The target was a DUF1818 domain-containing protein from Cyanophyceae.

Target sequence: MEVCEGPGWRLVVDPARWPFTALIGGDGWATELTAAELRALQLAAARLTAQHRAMANVLMAEEAVAMEVELPIGDPEAGEGGSLWLGLDGDRHRWTLQLVLTPAPGGRGIEGGWSAAASEAFSAALERLRPAEQGAGDQDW

Starting nanobody, numbered sequentially along the chain: QLQLVESGGGLVQAGGSMRLSCAASRNIIDLIVGWHRQAPGKQRELVAKIEGDRTTFADSVKGRFTISRDNTKNTVYLQMNSLKVEDTAVYYCAAYDLDTFKTYWGQGTQVTVSS

Modelled complex:
């Protein structure tokens, strides 16, 4: 079991727990995630933070940025469903994350968000959970 | 790979004009292209960019600088008018590919504005 937390964010991962191997949270909210949902979140956050890092050099000092990604949860071929949407809003230095899980039929939906400082720390914690991969994670797709 | 080559820098008197060119080794129509500058002892700053038909400028150069693109020549131009001594810097062209998350930099061209 791994526990990472700070002001306004929490990430707990316990592979022995099933079907909800993870807990995430922000200010005043928390939710459990399946392993597939956590993996989609990791990929989405890695993609958005890498995109923001690249974009920062083309943003004027007070220019706003909004980016988003939507990924399927799990393997569509295995009958897993739902999608994870992650949004990033801010400027070249400070930004916030917003999460929306859209369930498969019969599942649960989730919304959540983080403050700017929590978004940076949470995304860094998510990145540390990945295997030793090059650069900003898996961006070849 | 994308190579960028700046040209057009040099010495100019305050109040004068100068045009910088950034020639790309391939088509740049889908890229964001920006001009940065770095004065001695200062941090590099983005002063102008072009994305499609949209142009954006730093407050310090608004109304004095314009940016344009000739896609048939794969070239971006920075027109600098009403130059001031504080515009003295090395000017760098950069291109940004947000699909691959790659940034390409030129080697820079010196602009010196004398009073």
């Amino acid at each position: 079991m791994e526990v990472c937390e700070g002001p306004g964010w929490r990430l707990v991962v316990d592979p022995a727990r099933w079907p909800f191997t993870a807990l995430i949270g922000g200010d005043g909210w928390a939710t459990e995630l399946t392993a597939a949902e956590l993996r989609a979140l990791q990929l989405a956050a890695a993609r958005l933070t890498a995109q923001h890092r690249a974009m920062a050099n083309v943003l004027m000092a007070e220019e706003a940025v909004a980016m988003e990604v939507e990924l399927p949860i799990g393997d569509p071929e295995a009958g897993e469903g739902g999608s994870l949407w992650l949004g990033l809003d801010g400027d070249r230095h400070r930004w916030t994350l917003q999460l929306v899980l859209t369930p498969a039929p019969g599942g649960r939906g989730i919304e959540g968000g983080w403050s700017a400082a929590a978004s940076e720390a949470f995304s860094a914690a998510l990145e540390r959970l990945r295997p030793a991969e090059q650069g900003a994670g898996d961006q070849d797709w | 790979q994308l190579q960028l080559v700046e040209s057009g820098g040099g010495l100019v008197q305050a109040g004068g004009s100068m045009r910088l060119s950034c020639a790309a080794s391939r088509n740049i129509i889908d890229l964001i292209v920006g001009w940065h500058r770095q004065a001695p002892g200062k941090q590099r700053e983005l002063v102008a960019k072009i994305e499609g038909d949209r142009t954006t400028f730093a407050d310090s150069v608004k109304g004095r600088f314009t940016i344009s693109r000739d896609n048939t020549k794969n070239t971006v131009y920075l027109q600098m008018n009403s130059l001031k001594v504080e515009d003295t810097a090395v000017y760098y062209c950069a291109a940004y590919d947000l699909d691959t998350f790659k940034t390409y930099w030129g080697q820079g061209t010196q602009v010196t504005v004398s009073s």

All structures and binding effects were predicted from modelled interfaces, not measured.

The first round gave the nanobody valine in place of Ile28, a CDR1 residue with no lasting target contact, and phenylalanine in place of Thr56, which lay in CDR2 against the target's Met60. Predicted binding was stronger, and this became the working design. Val28 stayed out of the interface, while Phe56 and now the binder's Lys49 both rested on Met60. An aromatic ring offers methionine a broader nonpolar face than threonine does, which probably outweighed a new approach between the like charges of the binder's Glu51 and the target's Glu63. Neither mutation was tested alone, however.

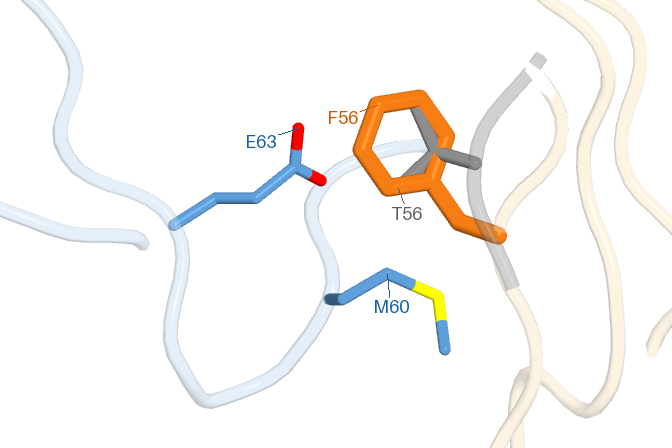
Phenylalanine (orange) in place of Thr56 (gray), with the target's Met60 and Glu63 (blue). Only one of the repeated predictions is pictured each time, with dashes for its possible hydrogen bonds; the text counts only contacts that most of the models share.

The second round combined threonine in place of Ala58, which grazed the target's Met60, with methionine in place of Phe101 and leucine in place of Thr103, both in CDR3. On the target's helix, Phe101 had touched Gln51, while Thr103 had touched Asn57 and hydrogen-bonded to the backbone of Ala54. The combination came out ahead in the prediction and was carried forward. Thr58 and Met101 kept their predecessors' partners. Leu103 lost the hydrogen bond but lay against both Ala54 and Asn57, suggesting that covering the helix could be worth more than that polar link.

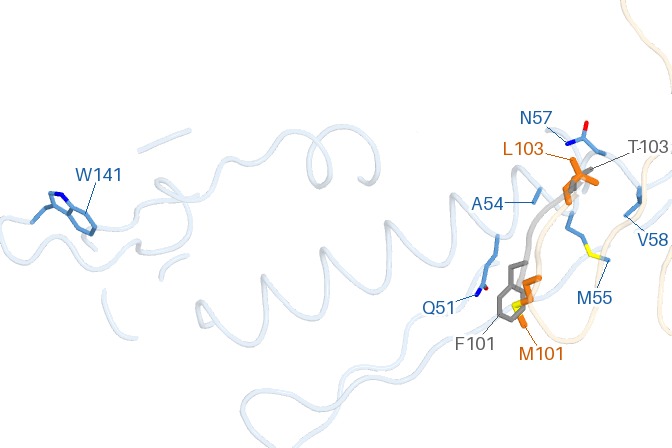
Leucine in place of Thr103 and methionine in place of Phe101, beside target residues including Gln51, Ala54 and Asn57.

Next came leucine in place of Ile32, methionine in place of Phe57 and isoleucine in place of Thr58. Ile32, in CDR1, had rested on the target's Val58, and the other two had brushed its Met60. The modelled interaction got weaker, so the mutations were dropped. The nanobody docked differently, with Leu32 on the target's Pro19 and Thr34 and neither new CDR2 residue in steady contact. After such a shift, no single mutation could be blamed.

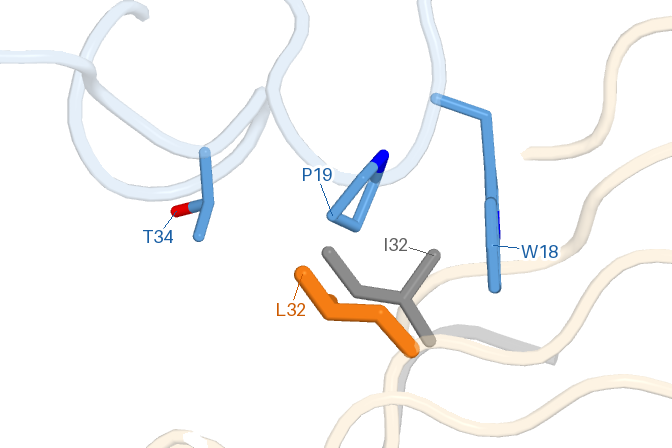
Leucine in place of Ile32 near the target's Trp18, Pro19 and Thr34, with the old binder laid onto the new pose.

Round four put proline in place of Leu98, which had no regular partner on the target, and phenylalanine in place of Met101, which touched the target's Gln51. This pair was predicted to boost binding and entered the working design. Pro98 made no steady contact, Phe101 met Gln51 again, and the binder's Leu103 drew away from the target's Ala54. The contacts alone did not explain the gain. Proline may have stiffened CDR3, or a flat ring may have suited the glutamine better than flexible methionine did.

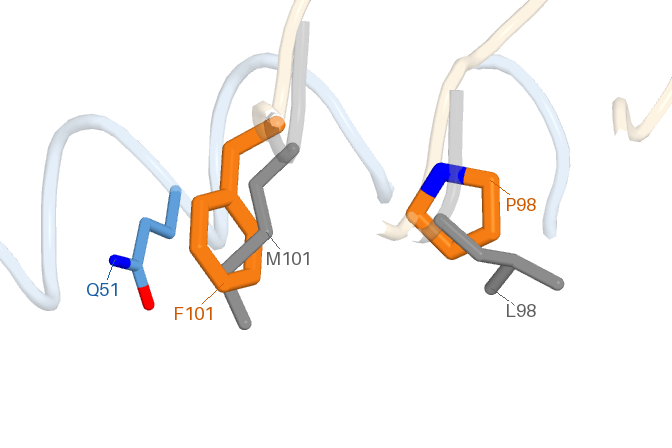
Phenylalanine in place of Met101 and proline in place of Leu98, with the target's Gln51.

Glutamate in place of Phe57 and tyrosine in place of Thr58 then altered two CDR2 residues that only skimmed the target's Met60. Predicted binding was much weaker, and the working design stood. Tyr58 made fuller contact with Met60 and Glu57 remained marginal, but the binder's Lys49 no longer lay against the target's Val58. The bulkier or charged side chains may have disturbed how CDR2 was seated.

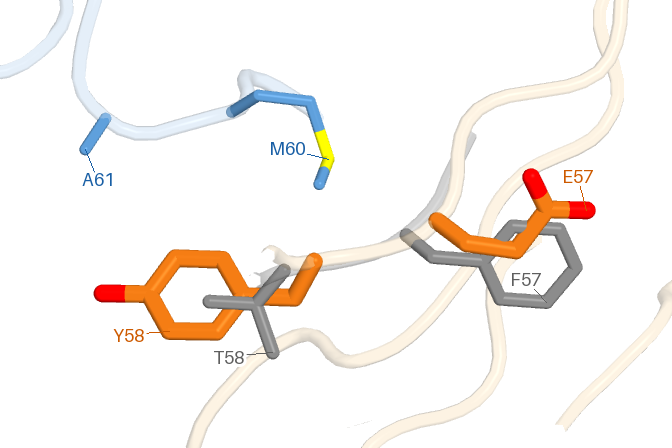
Tyrosine in place of Thr58 and glutamate in place of Phe57, near the target's Met60 and Ala61.

The sixth round introduced leucine in place of each of Ile32, Tyr96 and Pro98. Ile32 had touched the target's Val58, Tyr96 had covered its Ala54, Met55 and Val58, and Pro98 had stood clear. The variant came out behind in the prediction and was set aside. Leu32 and Leu96 kept the same partners, and Leu98 just reached Met55. The cost perhaps lay in a poorer fit to those partners or in a looser CDR3.

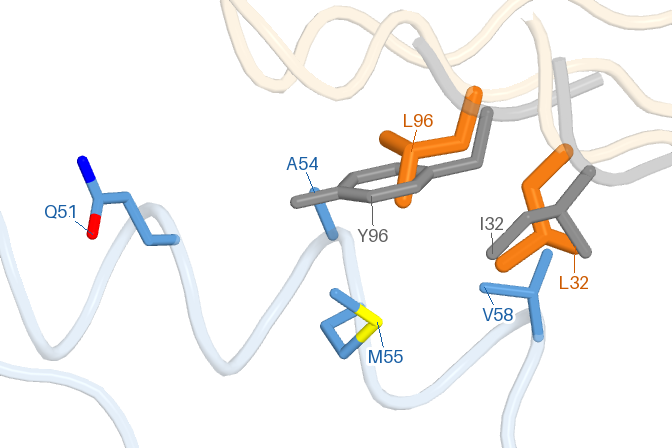
Leucine in place of Tyr96 and of Ile32, with the target's Gln51, Ala54, Met55 and Val58.

Round seven paired glycine in place of Phe57, at the fringe of the target's Met60, with isoleucine in place of Leu103, which lay on its Asn57. The mutations were predicted to be tolerated, but brought no clear gain and were not kept. Ile103 reached the target's Ala54 as well as Asn57, while the binder's Leu46 lost touch with the target's Leu59. Apparently the ring of Phe57 was dispensable, and a similar nonpolar side chain could serve at position 103.

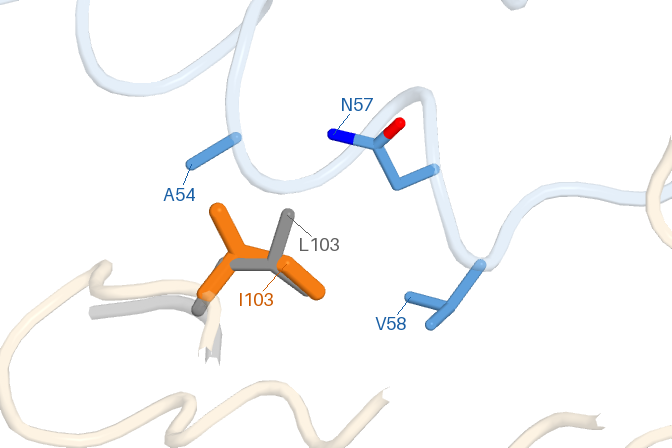
Isoleucine in place of Leu103, with the target's Ala54, Asn57 and Val58.

In the eighth round, isoleucine in place of Phe101 and threonine in place of Leu103 changed the residues facing the target's Gln51 and Asn57. The modelled interaction got far weaker, and neither was retained. Ile101 still touched Gln51, and Thr103 lay on the target's Ala54 and Asn57 with its backbone hydrogen bond restored. That bond seemingly could not compensate for giving up an aromatic ring and a leucine together.

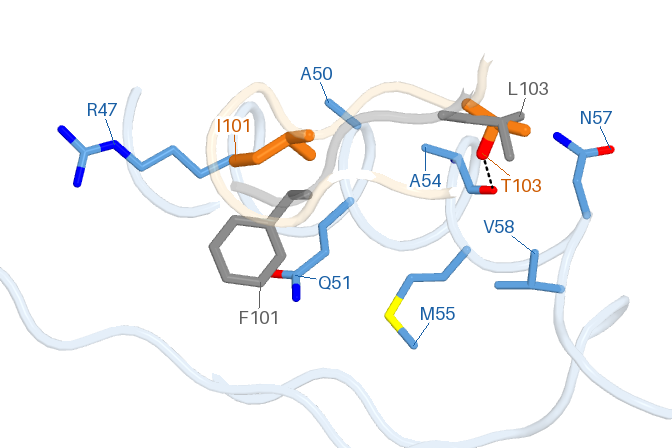
Threonine in place of Leu103 and isoleucine in place of Phe101, beside target residues including Gln51, Ala54 and Asn57.

The ninth round again used isoleucine in place of Phe101 and threonine in place of Leu103, adding valine in place of Phe56, which rested on the target's Met60. This set was predicted to be severely damaging and was discarded. Val56 still touched Met60, but the binder's Lys49 lost its packing against the target's Val58 and Met60. A new salt bridge from the binder's Arg54 to the target's Glu63 apparently could not offset the reduced nonpolar surface.

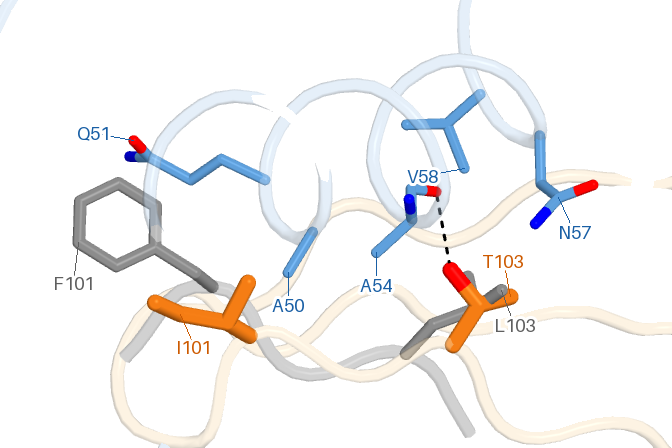
Threonine in place of Leu103 and isoleucine in place of Phe101, with the target's Ala50, Gln51, Ala54, Asn57 and Val58.

Tryptophan in place of Lys49 and aspartate in place of Phe56 followed. Both old residues had touched the target's Met60, and Lys49 had also rested on its Val58, hydrogen-bonded to that residue's backbone and formed a salt bridge with its Glu63. The variant fell far behind in the prediction and went no further. The nanobody adopted another pose, in which neither new residue held a steady contact. Removing a positive charge and adding a negative one near Glu63 was a likely cause, though the bulk of tryptophan may have contributed.

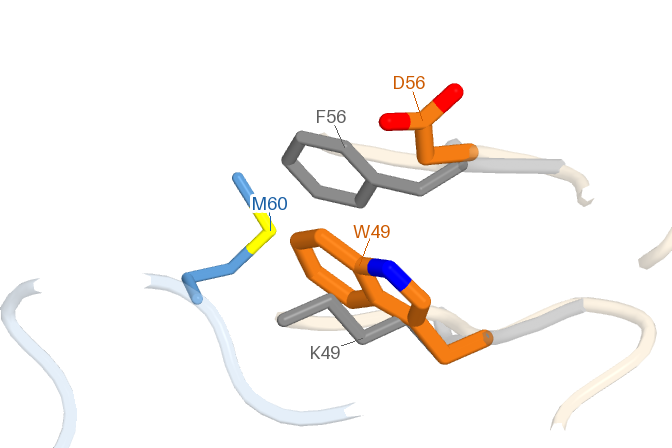
Tryptophan in place of Lys49 and aspartate in place of Phe56, with the target's Met60 and the old binder laid onto the new pose.

Round eleven tried leucine in place of Ile32, beside the target's Val58, and tryptophan in place of Phe101, beside its Gln51. Together they were predicted to diminish binding sharply, leaving the working design unchanged. Both contacts survived, and Trp101 even reached the target's Arg47, so the contacts offered no clear explanation. The larger ring or leucine's different branching may have fitted poorly.

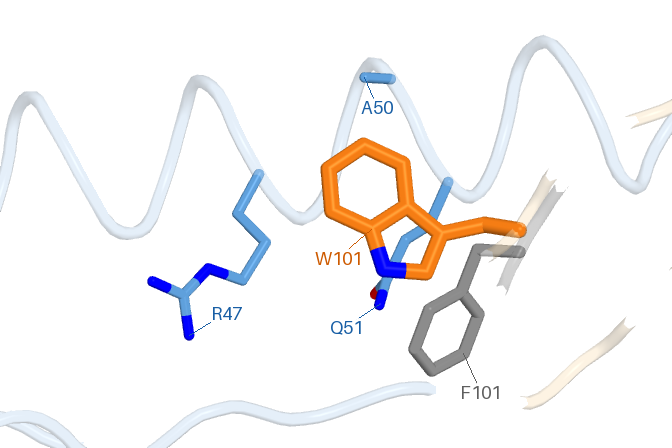
Tryptophan in place of Phe101, with the target's Arg47, Ala50 and Gln51.

The twelfth round brought valine in place of Ile32 and methionine in place of Phe56, which had touched the target's Val58 and Met60 respectively. Predicted binding was about the same, and the variant was not adopted. Val32 stayed on Val58, while Met56 extended across the target's Met60, Glu62 and Glu63. The binder's Arg54 gained a salt bridge to Glu63, but its Lys49 lost packing against Val58 and Met60. These shifts may have cancelled out, with valine preserving isoleucine's branching near the backbone.

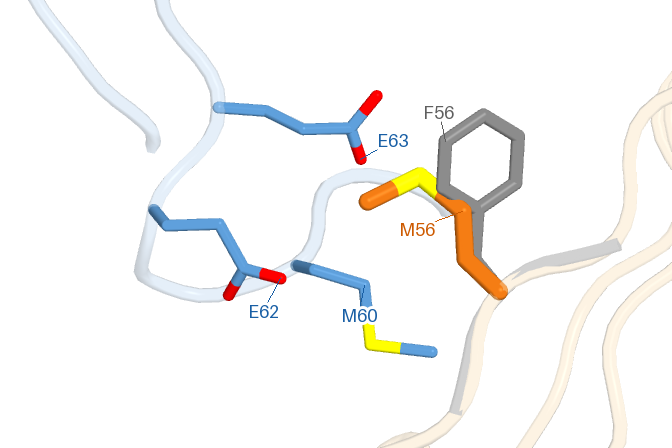
Methionine in place of Phe56, with the target's Met60, Glu62 and Glu63.

Round thirteen used valine in place of Phe56 and leucine in place of both Tyr96 and Phe101. On the target, the first ring had met Met60, the second Ala54, Met55 and Val58, and the third Gln51. The modelled interaction became much weaker, and the mutations were rejected. The replacements kept those partners, Leu101 added Ala54, and the binder's Arg54 paired with the target's Glu63. However, the binder's Lys49 left Met60 and its Trp105 left the target's Asn57, hinting that the rings had helped to seat their neighbours.

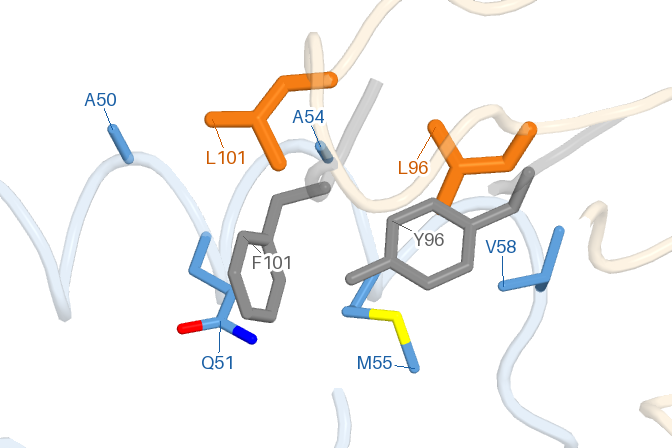
Leucine in place of Tyr96 and of Phe101, beside target residues including Gln51, Ala54, Met55 and Val58.

Methionine in place of Lys49 was then combined with tyrosine in place of Phe101. The lysine had engaged the target's Val58, Met60 and Glu63, and the phenylalanine its Gln51. The pair was predicted to be highly damaging and was not kept. No reliable pose emerged, so new contacts could not be assigned. Methionine can supply neither lysine's salt bridge nor its hydrogen bond, a plausible cause, although tyrosine's added hydroxyl could not be ruled out.

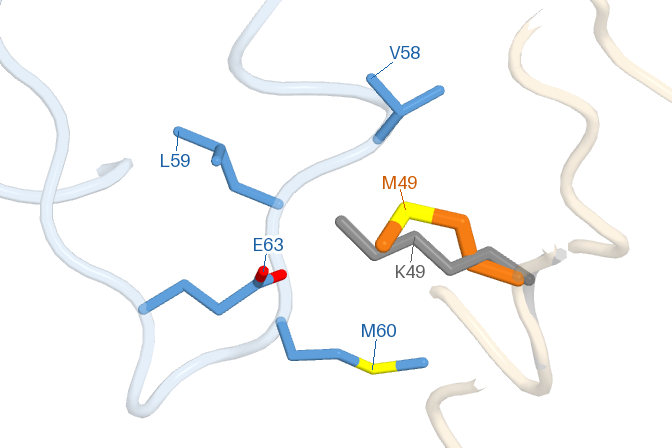
Methionine in place of Lys49 near the target's Val58, Leu59, Met60 and Glu63, with the variant laid onto the earlier design's pose.

Round fifteen put leucine in place of Phe56, on the target's Met60, and lysine in place of Leu103, on its Asn57. Predicted binding was far weaker, so the working design stayed. The modelled pose was too uncertain to show contacts. A charge at position 103 may have been costly to bury against the helix, and leucine may have covered Met60 less well than a ring.

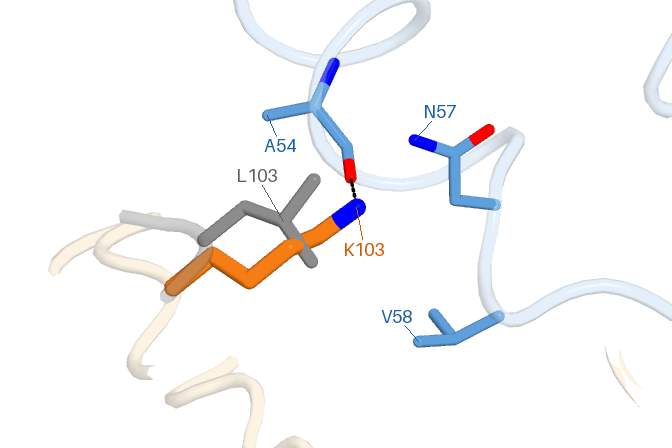
Lysine in place of Leu103, with the target's Ala54, Asn57 and Val58.

The best design overall came from round four and differed from the start by Val28, Phe56, Thr58, Pro98 and Leu103. It came out far ahead of the starting nanobody in the prediction, with an interface modelled at moderate confidence.

Final sequence: QLQLVESGGGLVQAGGSMRLSCAASRNVIDLIVGWHRQAPGKQRELVAKIEGDRTFFTDSVKGRFTISRDNTKNTVYLQMNSLKVEDTAVYYCAAYDPDTFKLYWGQGTQVTVSS

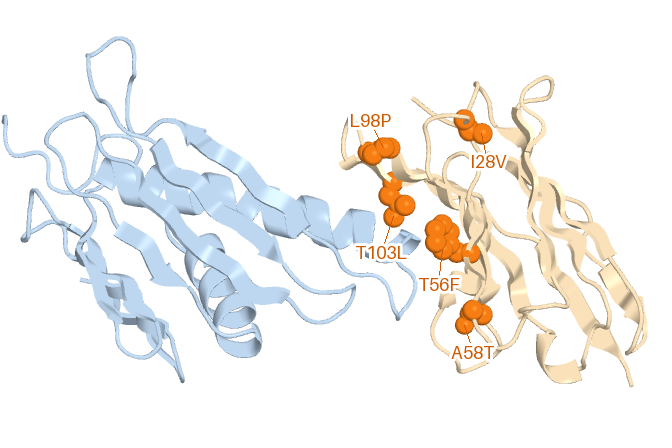
The whole final complex, with the target pale blue, the binder pale orange and the side chains that differ from the start as orange spheres.

The predictions favored a binder that covered the target's helix from Gln51 to Val58 and the following loop through Met60 and Glu63. At the loop, they favored the binder's Lys49, with its hydrogen bond and salt bridge, alongside phenylalanine or methionine at position 56. Along the helix, they favored aromatic Tyr96 and Phe101, leucine or isoleucine at 103, and isoleucine or valine at 32. The binder's framework residues His36, Leu46 and Trp105 completed the interface but were never varied.

Because mutations always came in groups, the choices to avoid were inferences: removing Lys49, placing a small or acidic residue at 56 or a polar or charged one at 103, using leucine at 32, trading the ring at 96 or 101 for an aliphatic chain, enlarging the ring at 101, and pairing Glu57 with Tyr58. Well-fitted nonpolar side chains around the lysine appeared to matter more to predicted binding than an added hydrogen bond or salt bridge.